Interviewer: The target is a DUF6894 domain-containing protein from Rhodopseudomonas: MSVYRFRIFHDEDTDSLGQEIDLPDERAAWREACFLCRDLSRDIFTDAKPEWKLEVTDESGKPLFRFRFLAEVL

The starting antibody Fv, numbered sequentially along each chain, is: VH: QVQLVESGGGVVQPGRSLRLSCAASGFGFQLYSMHWVRQAPGKGLEWVAVIRVVREKKYYTDSVKGRFTISRDNSKNTLYLQMNTLRAEDTAVYYCARLVDLSKDLDYDDHVVWGKGTTVTVSS VL: DIQMTQSPSSLSASVGDRVTITCRASQSISSELNWYQQKPGKAPKLLIYAASSLASGVPSRFSGSGSGTDFTLTISSLQPEDFATYYCQQNYNTEVTFGGGTKVEIK

Co-folded model of the target and the binder:
Amino acid sequence: MSVYRFRIFHDEDTDSLGQEIDLPDERAAWREACFLCRDLSRDIFTDAKPEWKLEVTDESGKPLFRFRFLAEVL
Amino acid sequence: QVQLVESGGGVVQPGRSLRLSCAASGFGFQLYSMHWVRQAPGKGLEWVAVIRVVREKKYYTDSVKGRFTISRDNSKNTLYLQMNTLRAEDTAVYYCARLVDLSKDLDYDDHVVWGKGTTVTVSS
Amino acid sequence: DIQMTQSPSSLSASVGDRVTITCRASQSISSELNWYQQKPGKAPKLLIYAASSLASGVPSRFSGSGSGTDFTLTISSLQPEDFATYYCQQNYNTEVTFGGGTKVEIK
């Protein structure tokens, strides 16, 4: 079990403090991040500025994963 | 361990208000959309409301729009349902739930979690 | 808003019988369908997710199939502990919806 920090950023420019989660390993952290990405993307196209970012770091603060979503009408 | 514990149910007269609470533990509460689902006596499950993570967007079933408000306090790991202008048809067991989007490509332990329920009875 | 039509509303069967419950969505939901078991006085328990994936700890006699609009839950050999009400639930849009439920009674 290791500690991973998950931070979500969205249109209001981040006051996400992040959340620490105990998970078995980095593979589990990746699966959780992918899961969250699916949830974060539901209904987002009803927003005027659909975007979000998810960052995952390990206990030492080392960046592991970054996901970004942005949709624009051109 | 992941837990959801509802409270705040009771017996009230029509037209009155109640506030339900759901205490969450064992997971990163602020990362997940949270739902309320109700079940009237002898009836099926009815979805009531969801609060999303992004901008805390809120959606409601038609029968409660304008009367119920879902909210959350991430610092207390608590989900709320403010129920105003209660009607007899709102009588039900109310469940707090984490109803996450599952995919077979991301196979893992169950991310669906239900609370035990809290009973709301609206009667004269 | 996606309507879920579940049938039958109830059935009676003997231990050892094969039981089939169906659920029809008012529009395509791909494979975004869950099945729940609920016993009296208890919260629902997830059985099947993503139409066909067995949830952790669920006996292999339970199976799910289908995609698009038509979905099936099958219990291959009914056991006494399978007395319950079963619900389908679409998870395709934010406003999730449940089927009306199927009460399974053991003869």

Designer: All structures and binding effects here are computed predictions, not laboratory measurements.

Interviewer: What does tryptophan in place of heavy Asp107, in CDR-H3, do?

Designer: Predicted affinity is essentially unchanged, so the start remains the running best. Neither side chain keeps hold of the target, though neighboring heavy Tyr108 loses contact with target Arg31.

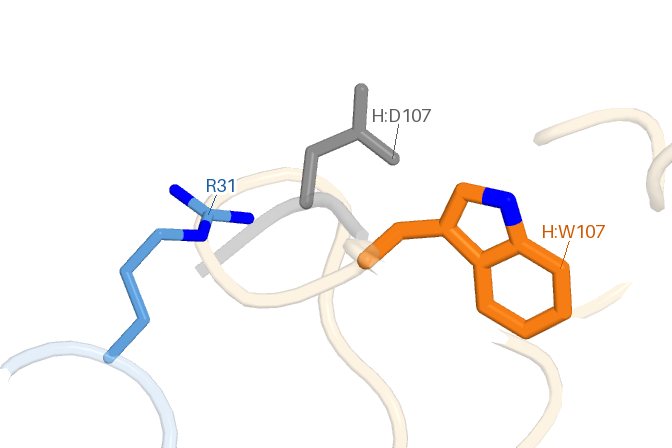
Tryptophan in place of heavy Asp107, with the old side chain gray, the new orange and target Arg31 blue. In every panel, a dashed line is a polar contact in that particular model; the description keeps to bonds found in a majority of the models.

Interviewer: And isoleucine in place of light Thr94, in CDR-L3?

Designer: Predicted affinity rises, making this the running best. Threonine only grazes target Arg42 and Asp43, while isoleucine rests against both. Even charged residues have carbon stems, which probably suit the larger nonpolar side chain.

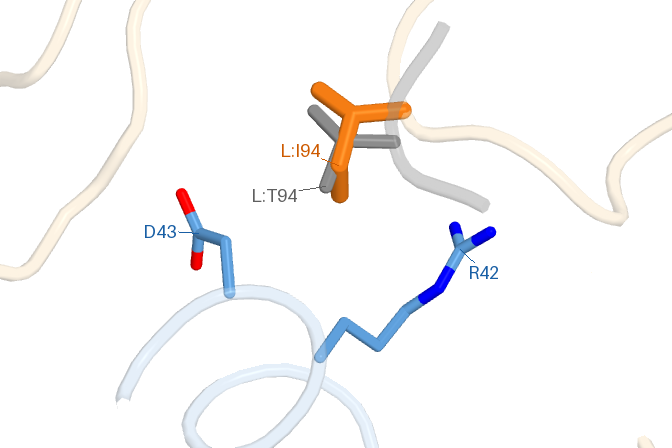
Isoleucine in place of light Thr94, with target Arg42 and Asp43.

Interviewer: What about leucine in place of heavy Ser33, in CDR-H1?

Designer: It is computed to be unfavorable and is dropped. Serine hydrogen-bonds to target Asp39, which leucine's side chain cannot do. The variant has no reliable placement on the target, so crowding is only a guess.

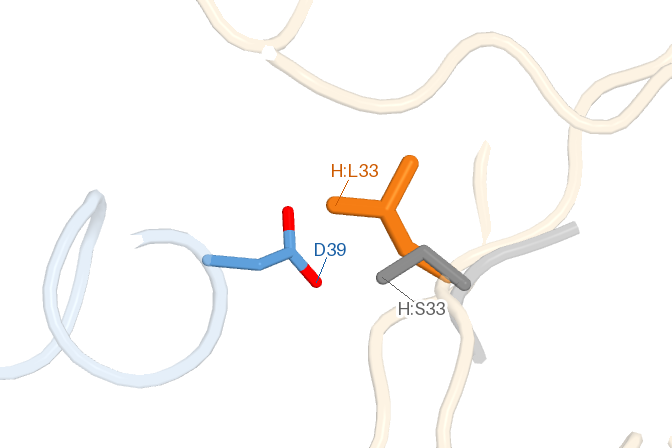
Leucine in place of heavy Ser33, overlaid on the earlier pose, with target Asp39.

Interviewer: Next is glycine in place of heavy Arg55, in CDR-H2.

Designer: Predicted affinity falls, so arginine stays. It forms salt bridges with target Asp11 and Asp47, whereas glycine merely brushes target His10. These acidic loops seem to favor a long, positive side chain.

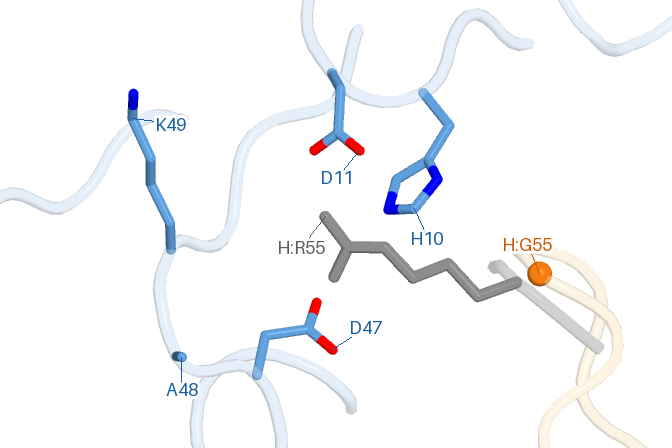
Glycine in place of heavy Arg55, with target His10, Asp11, Asp47 and Lys49.

Interviewer: How about isoleucine in place of heavy Val54 together with tyrosine in place of heavy Asp101?

Designer: The modelled interface improves, and both enter the running best. In CDR-H2, isoleucine extends valine's contact with target His10 to the hydrophobic Leu40 and Trp52. In CDR-H3, aspartate hardly engages the target, while tyrosine lies against its Arg38 and Arg42. Either could contribute.

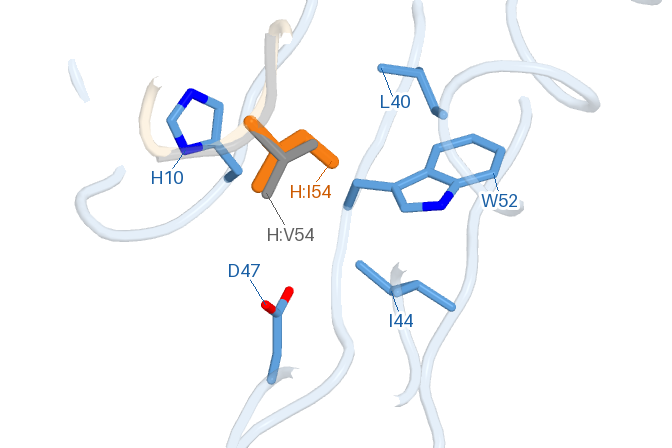
Isoleucine in place of heavy Val54, with target His10, Leu40 and Trp52.

Interviewer: What follows from glutamate in place of heavy Lys57, in CDR-H2?

Designer: Predicted affinity holds about level, and lysine is retained. Its salt bridge to target Asp47 and hydrogen bonds to target Thr46 and the Asp43 backbone give way to a negative charge near Asp47. The contacts don't explain why this is tolerated.

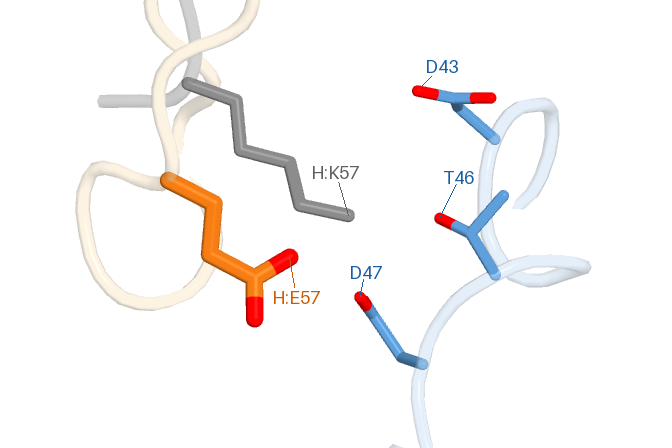
Glutamate in place of heavy Lys57, with target Asp43, Thr46 and Asp47.

Interviewer: And leucine in place of heavy Arg52, in the same loop?

Designer: The modelled interface deteriorates, leaving the running best as it is. Arginine forms salt bridges with target Asp39 and Asp43 and hydrogen-bonds to the Asp39 backbone. Leucine only leans on Asp43, probably leaving this acidic patch short of a partner.

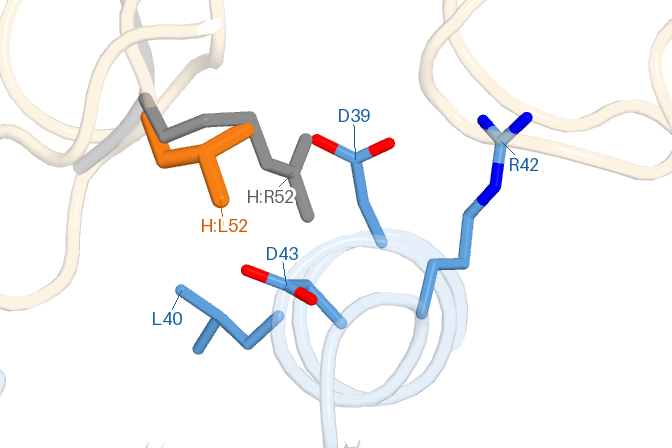
Leucine in place of heavy Arg52, with target Asp39, Arg42 and Asp43.

Interviewer: What happens with asparagine in place of heavy Tyr101?

Designer: The computed effect is about neutral, so tyrosine stays. The ring's contacts with target Arg38 and Arg42 are traded for a hydrogen bond to Arg38, which also gains a salt bridge from light Glu32. An aromatic ring appears optional here.

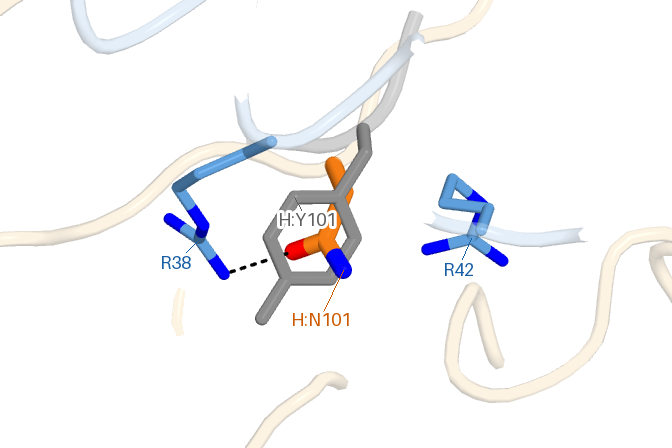
Asparagine in place of heavy Tyr101, with target Arg38 and Arg42.

Interviewer: This step changes the heavy chain: arginine in place of Gln30, glycine in place of both Ser33 and Val100, and valine in place of Ile54.

Designer: Predicted affinity decreases, and none is kept. Arginine, in CDR-H1, touches target Gln19 as glutamine does. The glycines give up the hydrogen bond to target Asp39 and the CDR-H3 contact with target Phe35, while valine withdraws from target His10, Leu40 and Trp52. The smaller side chains may collectively leave gaps.

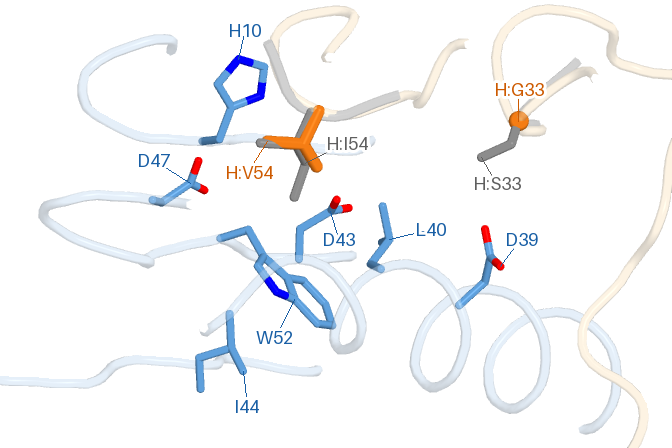
Valine in place of heavy Ile54 and glycine in place of heavy Ser33, with target His10, Asp39, Leu40 and Trp52.

Interviewer: What about isoleucine in place of heavy Leu31, serine in place of heavy Tyr101, glycine in place of heavy Ser103 and glutamate in place of light Ile94?

Designer: The set is computed to be unfavorable and is discarded. In CDR-H1, leucine nestles among target Phe6, Ile8, Gln19, Ile21 and Leu36; isoleucine, branching earlier, misses Phe6 and Ile21. Serine loosens the contact with target Arg38 and Arg42, glutamate leaves Arg42 and Asp43 for target Thr46, and heavy position 103 skims Arg38 either way. No single cause can be separated out.

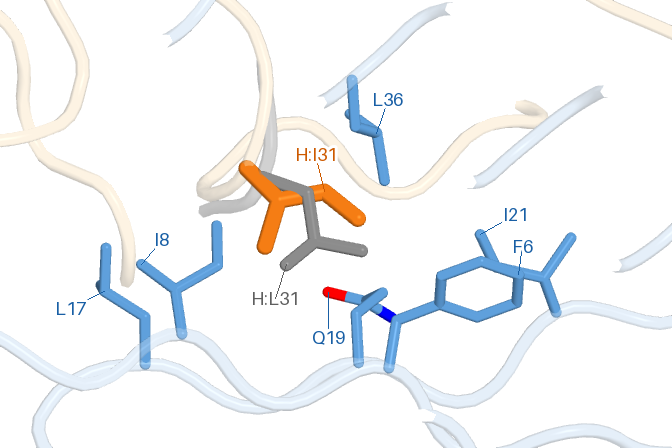
Isoleucine in place of heavy Leu31, with target Phe6, Ile8, Gln19, Ile21 and Leu36.

Interviewer: And valine in place of heavy Tyr32, in CDR-H1, with leucine in place of heavy Arg52?

Designer: Predicted affinity falls sharply, so neither is adopted. Valine keeps tyrosine's contact with target Phe35 but loses target Leu36 and the hydrogen bond to target Glu32. Leucine again forfeits arginine's salt bridges. The drop exceeds that for leucine alone, suggesting tyrosine's reach and hydroxyl matter too.

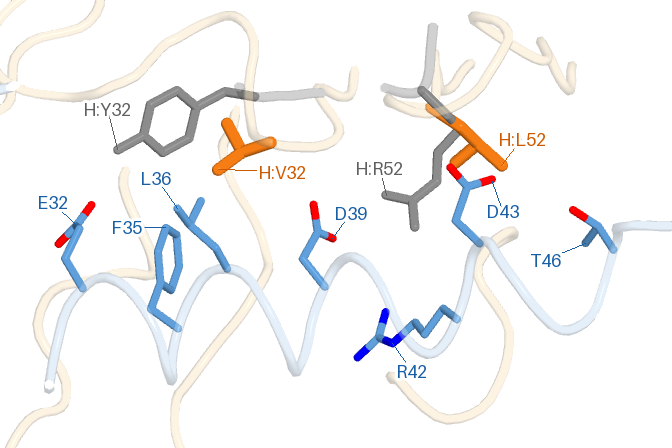
Valine in place of heavy Tyr32 and leucine in place of heavy Arg52, with target Glu32, Phe35, Leu36, Asp39 and Asp43.

Interviewer: Now, in the heavy chain, proline in place of Leu31, alanine in place of Ser33, threonine in place of Arg55 and aspartate in place of Tyr101?

Designer: The modelled interface deteriorates severely, and the running best stands. The outgoing residues supply hydrophobic contact around target Phe6, a hydrogen bond to target Asp39, salt bridges to target Asp11 and Asp47, and contact with target Arg38 and Arg42. The variant's position is too uncertain to say what replaces them.

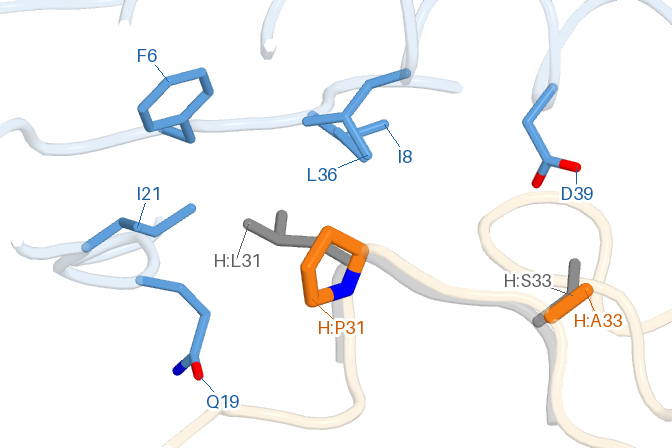
Proline in place of heavy Leu31 and alanine in place of heavy Ser33, overlaid on the earlier pose, with target Phe6, Ile8, Leu36 and Asp39.

Interviewer: What of arginine in place of heavy Gln30, proline in place of heavy Asp107, lysine in place of heavy Tyr108 and serine in place of light Tyr92?

Designer: Predicted affinity increases, and all four join the running best. Arginine keeps target Gln19 and now adds a salt bridge to target Asp15. Lysine exchanges tyrosine's contact with target Arg31 for one with target Phe35 and a salt bridge to target Glu32. Proline, like aspartate, stays clear of the target, and serine, in CDR-L3, loses a backbone hydrogen bond to target Arg42. Meanwhile heavy Ser33 and Arg52 lose their hydrogen bonds to target Asp39, and Arg52 pairs with target Asp47. Better charge matching is plausible, but no substitution is isolated.

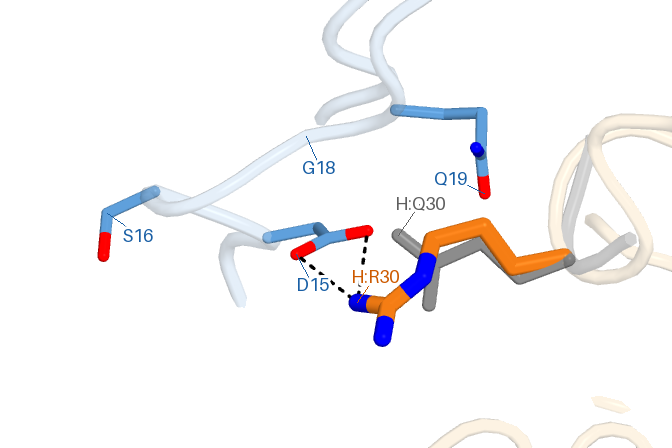
Arginine in place of heavy Gln30, with target Asp15 and Gln19.

Interviewer: And leucine in place of heavy Arg52 with valine in place of light Asn91, in CDR-L3?

Designer: This is computed to be strongly unfavorable and is set aside. Leucine trades the salt bridge with target Asp47 for simple contact with target Asp43, and valine loses asparagine's hydrogen bond to target Arg42. Both remove polar partners from charged residues, a likely cost.

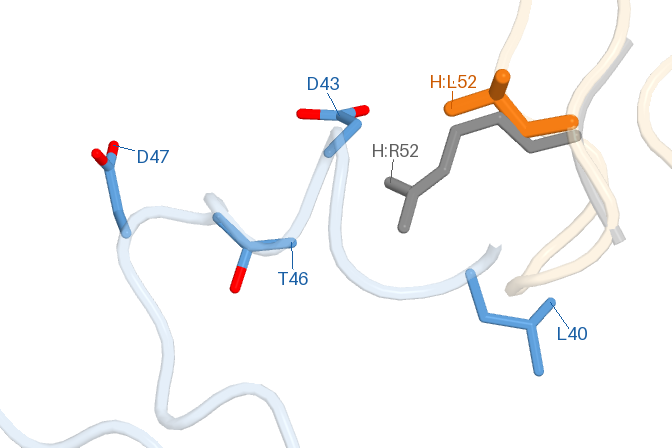
Leucine in place of heavy Arg52, with target Asp43 and Asp47.

Interviewer: How about leucine in place of heavy Gly28, aspartate in place of heavy His111, proline in place of light Asn91 and alanine in place of light Ser92?

Designer: Predicted affinity decreases steeply, and none is carried forward. In CDR-H1, where glycine grazes target Gln19, leucine also reaches target Phe6, Ile21 and Glu32. Alanine gains a backbone hydrogen bond to target Arg42, but proline loses asparagine's bond to it. In CDR-H3, aspartate gives up histidine's hydrogen bond to target Glu32 and most contact with target Phe35. Together, the losses apparently outweigh the gains.

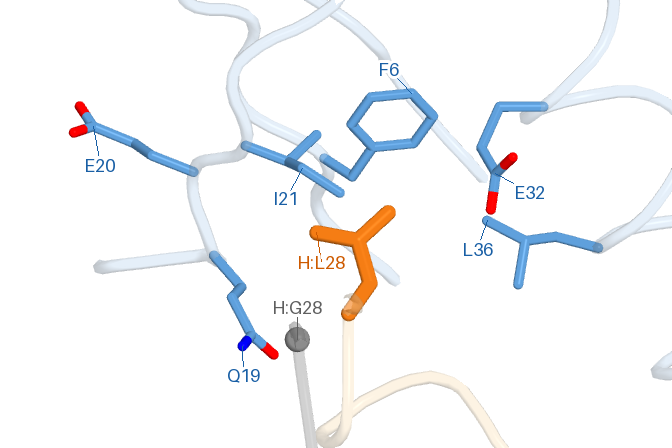
Leucine in place of heavy Gly28, with target Phe6, Gln19, Ile21 and Glu32.

Interviewer: Which design is best overall?

Designer: The one with heavy Arg30, Ile54, Tyr101, Pro107 and Lys108, and light Ser92 and Ile94. Its predicted affinity is far above the start's, with moderate confidence in the interface: VH: QVQLVESGGGVVQPGRSLRLSCAASGFGFRLYSMHWVRQAPGKGLEWVAVIRVIREKKYYTDSVKGRFTISRDNSKNTLYLQMNTLRAEDTAVYYCARLVYLSKDLPKDDHVVWGKGTTVTVSS VL: DIQMTQSPSSLSASVGDRVTITCRASQSISSELNWYQQKPGKAPKLLIYAASSLASGVPSRFSGSGSGTDFTLTISSLQPEDFATYYCQQNSNIEVTFGGGTKVEIK

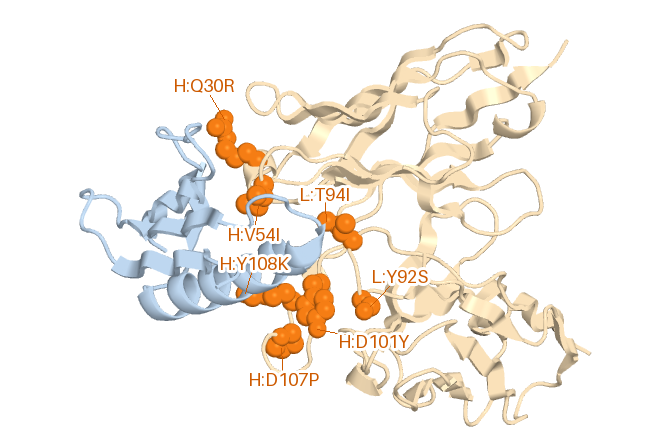
The final complex, with the target pale blue, the binder pale orange and changed side chains as orange spheres.

Interviewer: What does this target want from a binder?

Designer: The predictions favor positive side chains facing its acidic residues. Heavy Arg52 and Arg55, near target Asp47 and Asp11, have the clearest support. Heavy Arg30 and Lys108 fit the pattern, although heavy position 57 tolerates charge reversal.

They also favor nonpolar contact: light Ile94 against target Asp43 and, judging from combined substitutions, heavy Leu31 in the patch around target Phe6 and heavy Ile54 by target Leu40 and Trp52. Hydrogen-bonding side chains appear useful at heavy Tyr32 and His111, facing target Glu32, and light Asn91, facing target Arg42. Heavy positions 101 and 107 allow some variety.

The predictions argue against removing the arginines at heavy 52 and 55, putting leucine at heavy 33, or shrinking several contacting side chains at once.